Student: An arginine on one strand of the target, bacterial large ribosomal subunit protein uL24, meets both side chains and backbone of this 94-residue minibinder.

The target is: MRKIRQGDDVVIIAGKDKGRRGRVIRVYPDQEKLLVENVNVVKRHRKGNPQQGEAGGIIEQEKPIHQSNVALYNPATEKGDRVGIRVLEDGSKARYFKSNNELVDG

The starting binder is: SREYDRLMRIFDRMIELAEEHEEDEDFASAKEMAEMERRYMRRLRDDPSVDWERSVRKLEEAYRLLEEAVRSPDENRKLDLLNQIPNILISLPR

Structure prediction before any mutation:
Amino acid sequence: MRKIRQGDDVVIIAGKDKGRRGRVIRVYPDQEKLLVENVNVVKRHRKGNPQQGEAGGIIEQEKPIHQSNVALYNPATEKGDRVGIRVLEDGSKARYFKSNNELVDG
Amino acid sequence: SREYDRLMRIFDRMIELAEEHEEDEDFASAKEMAEMERRYMRRLRDDPSVDWERSVRKLEEAYRLLEEAVRSPDENRKLDLLNQIPNILISLPR
């Protein structure tokens, strides 16, 4: 079971986007990277084209970031948190927030 | 499956084409994304819920956009085409 999964609400804990929150769009396990909404946004400038009356603009795209820069957001403490894995009574595994022992998906 | 193998071959062609133009950081970015998505789809090889034929059609569209971007003399057209590719790649099966 992975500690951070697609759809999770995460906070950036290191790097240029430190402090930003976002939802995980995609997980890349082999590269240990995540694609996070509105995080690691790269901008490209469209040039104006006076011959066609076209104004310039900005194109933006999220790029994957390394999972070490990311923590799961704990809504109860309003902070990034470490995640543990616990075996439930039915033998299935569940994620829990280490700071307050609450289930991530509870 | 035959569609899985076709998908992987399309990824390989995309990566090769983007690599030929990787001095342009937009093409280098397209190469990186295609490499990551190729590995993502490879992990799903045995997942029965994946519609491989639909995935092939989507990736073929991404490849056509990349080809057109390579041939585009207009920088804005090139950027508009390349910007569509990541959205197609992340729309492959979840």
């Amino acid at each position: 079971m992975r500690k951070i999964r697609q759809g999770d609400d995460v906070v950036i804990i290191a790097g240029k986007d430190k402090g930003r929150r976002g939802r995980v769009i995609r997980v890349y396990p082999d590269q240990e990277k995540l694609l996070v909404e509105n995080v690691n946004v790269v901008k490209r400038h469209r040039k104006g084209n006076p011959q066609q009356g076209e104004a310039g603009g900005i194109i933006e795209q999220e790029k994957p970031i390394h999972q070490s820069n990311v923590a799961l957001y704990n809504p109860a403490t309003e902070k990034g948190d470490r995640v543990g894995i616990r075996v439930l009574e039915d033998g299935s595994k569940a994620r829990y927030f280490k700071s307050n022992n609450e289930l991530v998906d509870g | 499956s035959r569609e899985y193998d076709r998908l992987m071959r399309i990824f390989d062609r995309m990566i090769e084409l983007a690599e030929e133009h990787e001095e342009d950081e937009d093409f280098a970015s397209a190469k990186e994304m295609a490499e990551m998505e190729r590995r993502y789809m490879r992990r799903l090889r045995d997942d029965p819920s994946v519609d491989w034929e639909r995935s092939v059609r989507k990736l073929e569209e991404a490849y056509r956009l990349l080809e057109e971007a390579v041939r585009s003399p207009d920088e804005n057209r090139k950027l508009d085409l390349l910007n569509q590719i990541p959205n197609i790649l992340i729309s492959l099966p979840r």

How do they fit together?

Tutor: That arginine is target R26, and binder helices 2 and 4 both reach it. Helix 2 also covers target Y28 and P64, while helix 4 extends to target I59 and R46. Every structure and outcome here comes from computational prediction, not from an assay.

Student: The first step pairs E32H in helix 2 with R94F at the binder's tail. What happens?

Tutor: Predicted affinity is far lower. E32 forms a salt bridge with target K33, which a mostly neutral histidine would probably weaken, while R94 only grazes target Q6 and R26. The variant cannot be placed reliably, and neither mutation can be blamed alone.

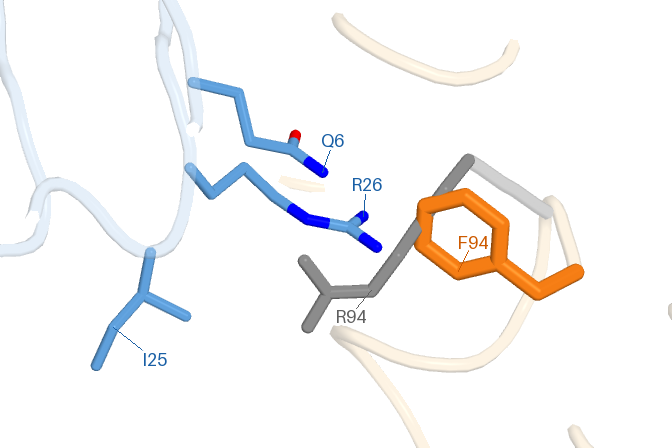
R94F overlaid on the earlier pose near target Q6, I25 and R26, with the old side chain gray, the new one orange and target residues blue. Throughout, dashed lines are the polar contacts of just the one model drawn; the text follows the consensus of the predictions, so the two can differ.

Student: What about M36N, in helix 2?

Tutor: It is a much poorer predicted binder. M36 nestles among target Y28, Q31, K33 and P64. Asparagine is shorter and polar, so it plausibly cannot fill that space, though there is no dependable structure to check.

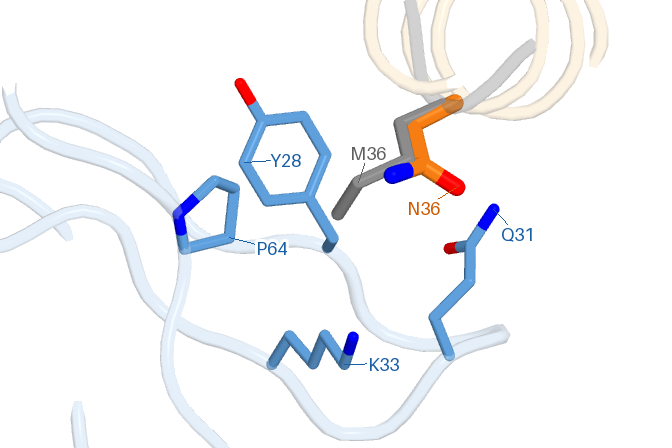
M36N overlaid on the earlier pose, with target Y28, Q31, K33 and P64.

Student: And R39A, a turn further along?

Tutor: That is expected to help, and the variant becomes the parent for the next mutation. Both arginine and alanine only brush target D30 and Q31, so local contacts don't explain it. Elsewhere, binder L89 gains a backbone hydrogen bond to target R26, perhaps through a small shift in seating.

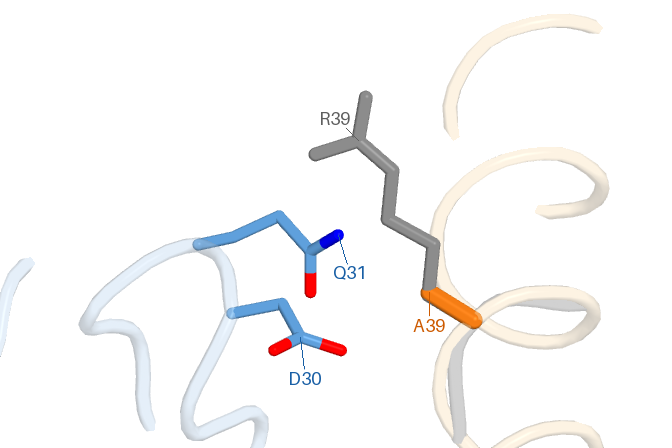
R39A beside target D30 and Q31.

Student: How do Y40A and, in helix 4, N76E fare together?

Tutor: Predicted affinity falls sharply, and the binder's placement becomes uncertain. In the parent, Y40 rests against target R26 and Y28. N76 lies against target R46 and K47, hydrogen bonding to the K47 backbone and to E54. Losing the ring could matter, as could putting a negative charge near E54.

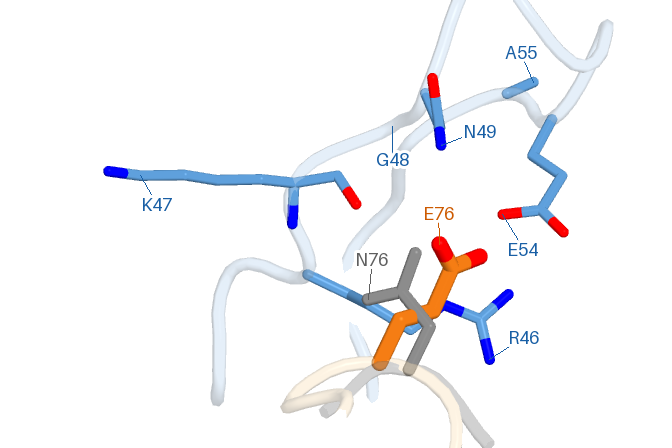
N76E with target R46, K47 and E54 among its neighbors.

Student: What does M36Q do?

Tutor: It is expected to hurt badly, and no trustworthy complex emerges. Glutamine is close to methionine in length, which suggests that the patch around target Y28 and P64 needs nonpolar character as well as reach.

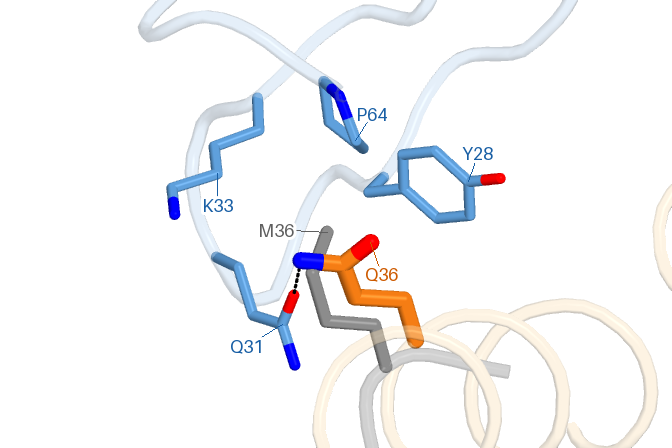
M36Q amid target Y28, Q31, K33 and P64.

Student: And R43S, late in helix 2?

Tutor: Predicted affinity is lower. R43 leans on target P29 and pairs with D30, whereas serine makes no lasting contact. The bond from binder L89 to target R26 also goes. Arginine's contacts seem to outweigh any repulsion from nearby target R2.

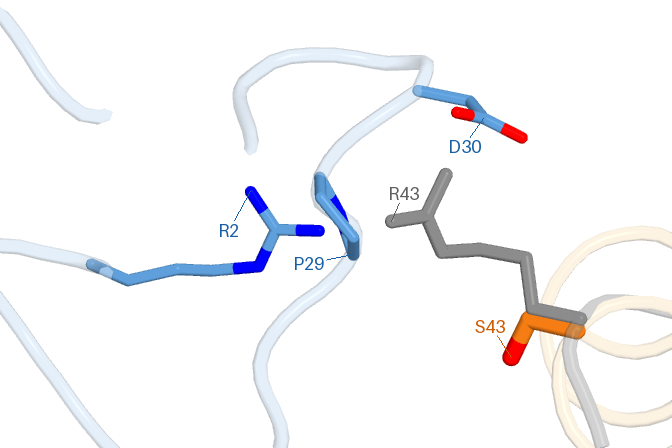
R43S near target R2, P29 and D30.

Student: What comes of Y40D?

Tutor: A poorer predicted binder. Aspartate trades the ring's packing against target R26 and Y28 for a salt bridge with R26. Binder I90 shifts its packing from target L35 to R26, and binder P93 replaces L89 in a backbone bond to R26. The charge pair apparently doesn't repay the lost packing.

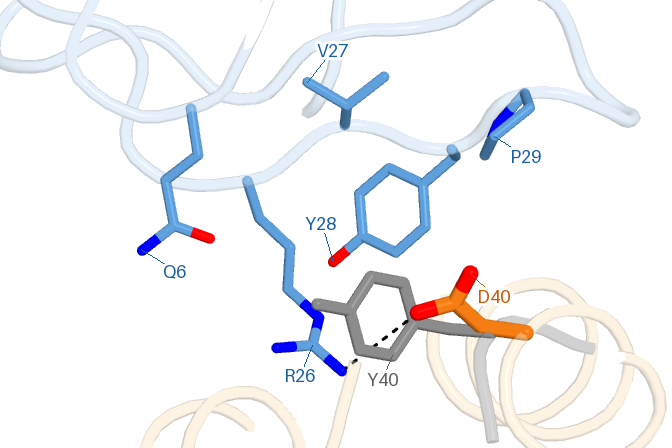
Y40D alongside target R26, Y28 and P29.

Student: How about N76Q alone?

Tutor: Predicted affinity is much lower, with no reliable binding arrangement. Glutamine keeps the amide but carries it one carbon further out. The hydrogen bonds to target K47 and E54 probably depend on asparagine's exact reach.

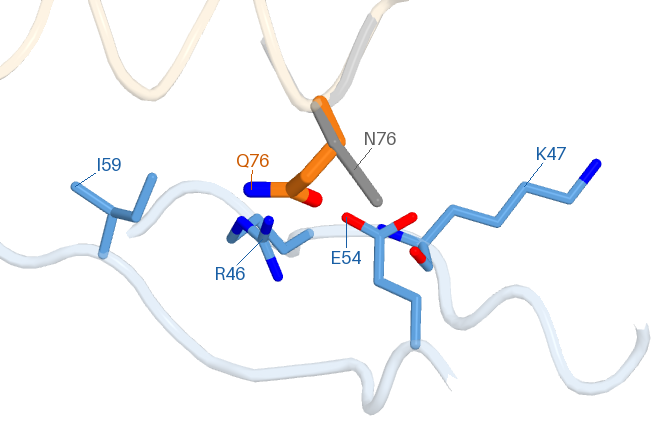
N76Q overlaid on the earlier pose, with target R46, K47, E54 and I59.

Student: The next step combines N76D and I90D, at opposite ends of helix 4.

Tutor: Together they are expected to hurt greatly, leaving the complex ill defined. Aspartate at 76 lacks asparagine's hydrogen bond donor and could repel target E54. At 90 it puts a charge where isoleucine meets the nonpolar target L35. Either could be responsible.

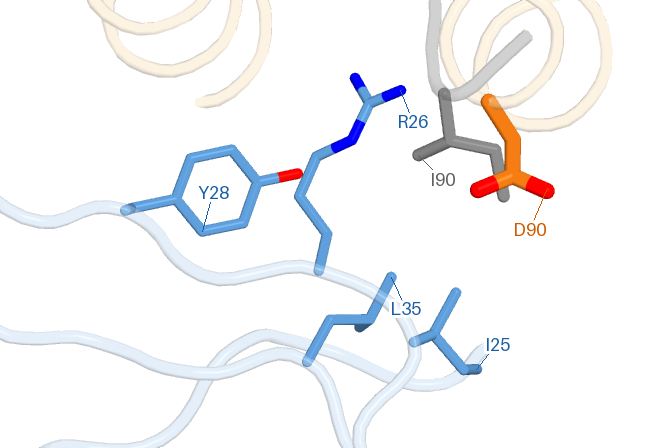
I90D overlaid on the earlier pose, near target I25, R26, Y28 and L35.

Student: What about A39G with D80N?

Tutor: This is a far poorer predicted binder, without a settled position on the target. D80, in helix 4, lies against target R46 and forms a salt bridge that neutral asparagine cannot keep. Glycine may also loosen helix 2, and the step doesn't separate these effects.

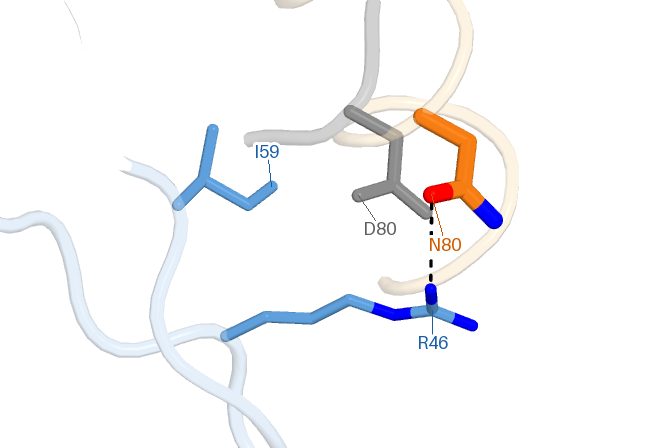
D80N next to target R46 and I59.

Student: And S29F, early in helix 2?

Tutor: Predicted affinity is higher, so S29F joins R39A in the parent. Serine's hydrogen bond to target K63 gives way to a ring spread across Q61, K63 and P64. Binder L79 also settles against target R44 and I59, although binder Y40 leaves target Y28. Long polar side chains have hydrocarbon stems, and covering these and the proline probably offers more than the hydrogen bond.

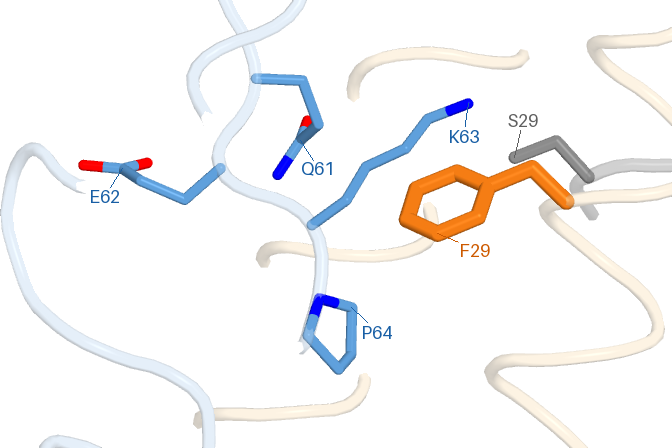
S29F with target Q61, E62, K63 and P64.

Student: What does N76L do to this parent?

Tutor: It lowers predicted affinity steeply. Leucine still touches target R46, but its side chain cannot hydrogen bond to K47 or E54, and binder F29 slips off target P64. Similar size seems no substitute for the amide.

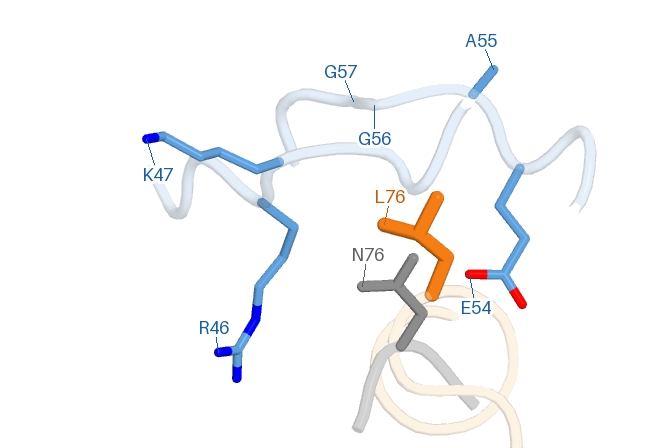
N76L near target R46, K47 and E54.

Student: Suppose M36W comes with N83Y, in the middle of helix 4?

Tutor: The pair is expected to hurt. Tryptophan keeps target Y28, Q31 and P64 but loses K33, while tyrosine adds target R44 and Q61 to the existing I59 contact. Binder E32 loses its salt bridge, and F29 and L79 part from target P64 and I59, respectively. The added bulk may displace its neighbors.

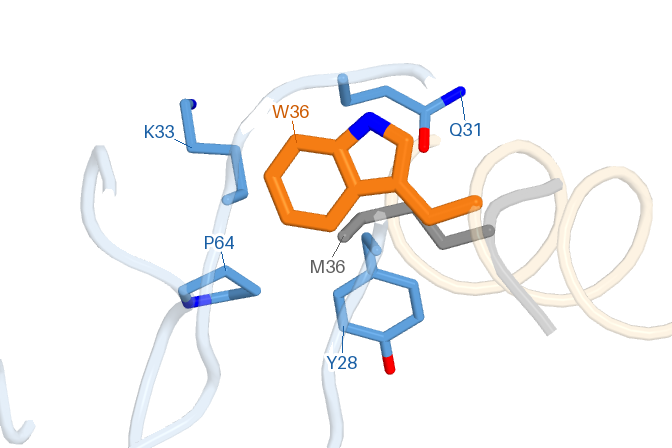
M36W among target Y28, Q31, K33 and P64.

Student: And N76Y?

Tutor: It makes a much poorer predicted binder. The ring lies against target R46 and K47, but the hydrogen bonds to K47 and E54 vanish. Again F29 loses target P64 and L79 loses target I59. As with leucine, packing apparently cannot replace well-placed polar bonds.

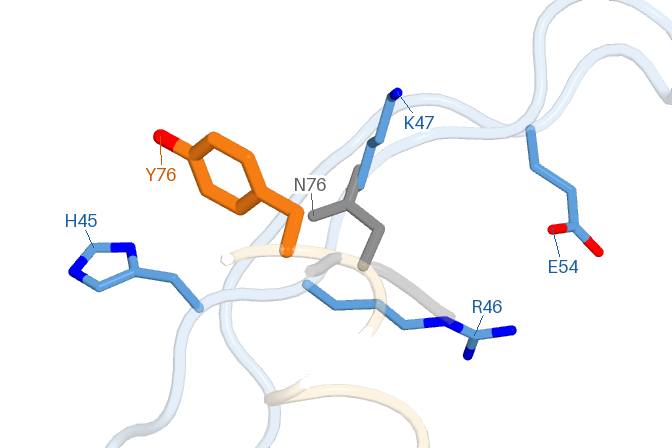
N76Y beside target H45, R46, K47 and E54.

Student: What happens with Y40F plus L79E?

Tutor: Predicted affinity drops a long way, and no convincing fit is found. In the parent, Y40 contacts target R26, and L79 covers target R44 and I59. Removing a hydroxyl looks milder than charging a nonpolar contact, but neither mutation is isolated here.

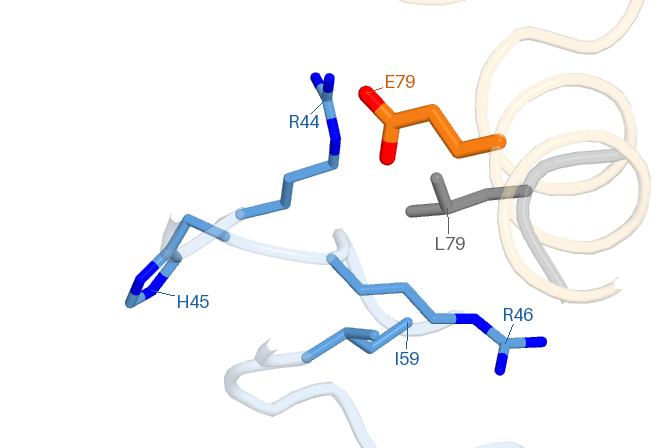
L79E with target R44, H45, R46 and I59.

Student: And E37W with Y40D, both in helix 2?

Tutor: They are expected to hurt severely, and the variant's placement is unresolved. E37 forms a salt bridge with target R26 and both touches and hydrogen bonds to Y28. Tryptophan removes that charge while aspartate removes the neighboring ring, so both may disturb the hold on R26.

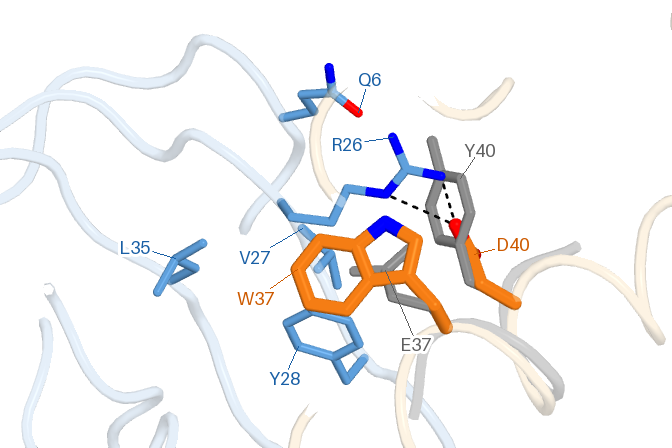
E37W and Y40D around target R26, Y28 and L35.

Student: How do N83V and I90V do in helix 4?

Tutor: They give a better predicted binder, and both are carried forward. V83 still meets target I59, and V90 keeps target L35 and the backbone bond to R26. Binder Y40 moves from target R26 to P29, binder R94 comes against R26 despite their like charges, and binder P86 leaves target Q61. Valine may suit the nonpolar I59 better than asparagine does, but the credit belongs to the pair.

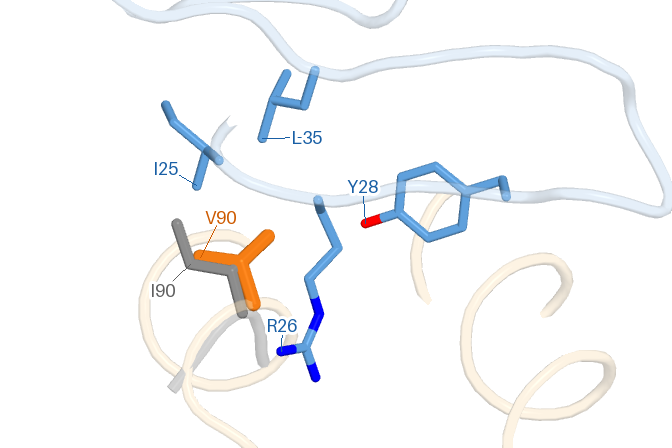
I90V near target I25, R26, Y28 and L35.

Student: What about E37W by itself?

Tutor: Predicted affinity is far lower. The salt bridge to target R26 is gone, and the binder sits differently, with tryptophan against target P50. That suggests E37 helps set the binder's orientation.

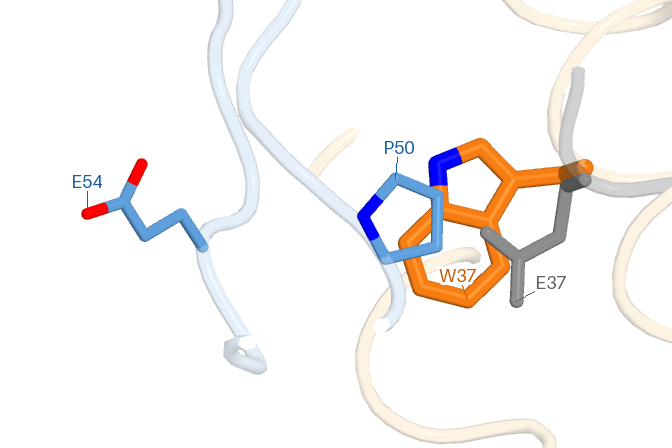
E37W with the old binder overlaid on the new pose, near target P50 and E54.

Student: And M36L together with L79E?

Tutor: That variant is a much poorer predicted binder. Leucine at 36 keeps target Y28, Q31 and P64 but misses K33. Glutamate at 79 swaps packing against target R44 and I59 for a salt bridge with R44. Binder E37 and Y40 regain target Y28 and R26, respectively, but F29 loses target Q61 and P64, and A39 loses target D30. Lost packing is a plausible cause, from either mutation or both.

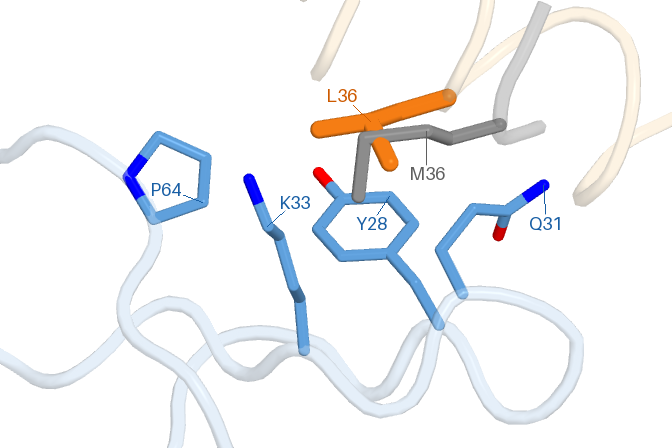
M36L with target Y28, Q31, K33 and P64.

Student: Which design is best overall?

Tutor: The one carrying S29F, R39A, N83V and I90V, a far better predicted binder than the start, with a confidently modelled interface.

Its sequence is: SREYDRLMRIFDRMIELAEEHEEDEDFAFAKEMAEMERAYMRRLRDDPSVDWERSVRKLEEAYRLLEEAVRSPDENRKLDLLVQIPNILVSLPR

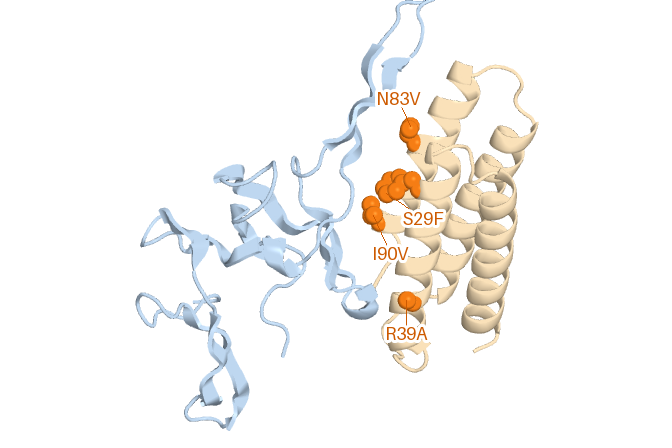
The final complex, with the target pale blue, the binder pale orange and side chains that differ from the start as orange spheres.

Student: So what does this target want from a binder?

Tutor: The predictions favor nonpolar packing held in place by precise polar contacts. On helix 2, that means an aromatic ring at 29 and methionine at 36 around target P64, glutamate at 37 for target R26, tyrosine over aspartate at 40, and arginine at 43 for target D30. Alanine is preferred to arginine at 39.

On helix 4, they favor asparagine at 76 for target K47 and E54. Evidence from paired mutations, which is less certain, supports leucine at 79, aspartate at 80 for target R46, and valines at 83 and 90 against target I59 and L35.

They disfavor polar amides at 36, longer or nonpolar replacements at 76, and tryptophan at 37. Although the site is rich in arginine, variants that trade packing for a new salt bridge have lower predicted affinity.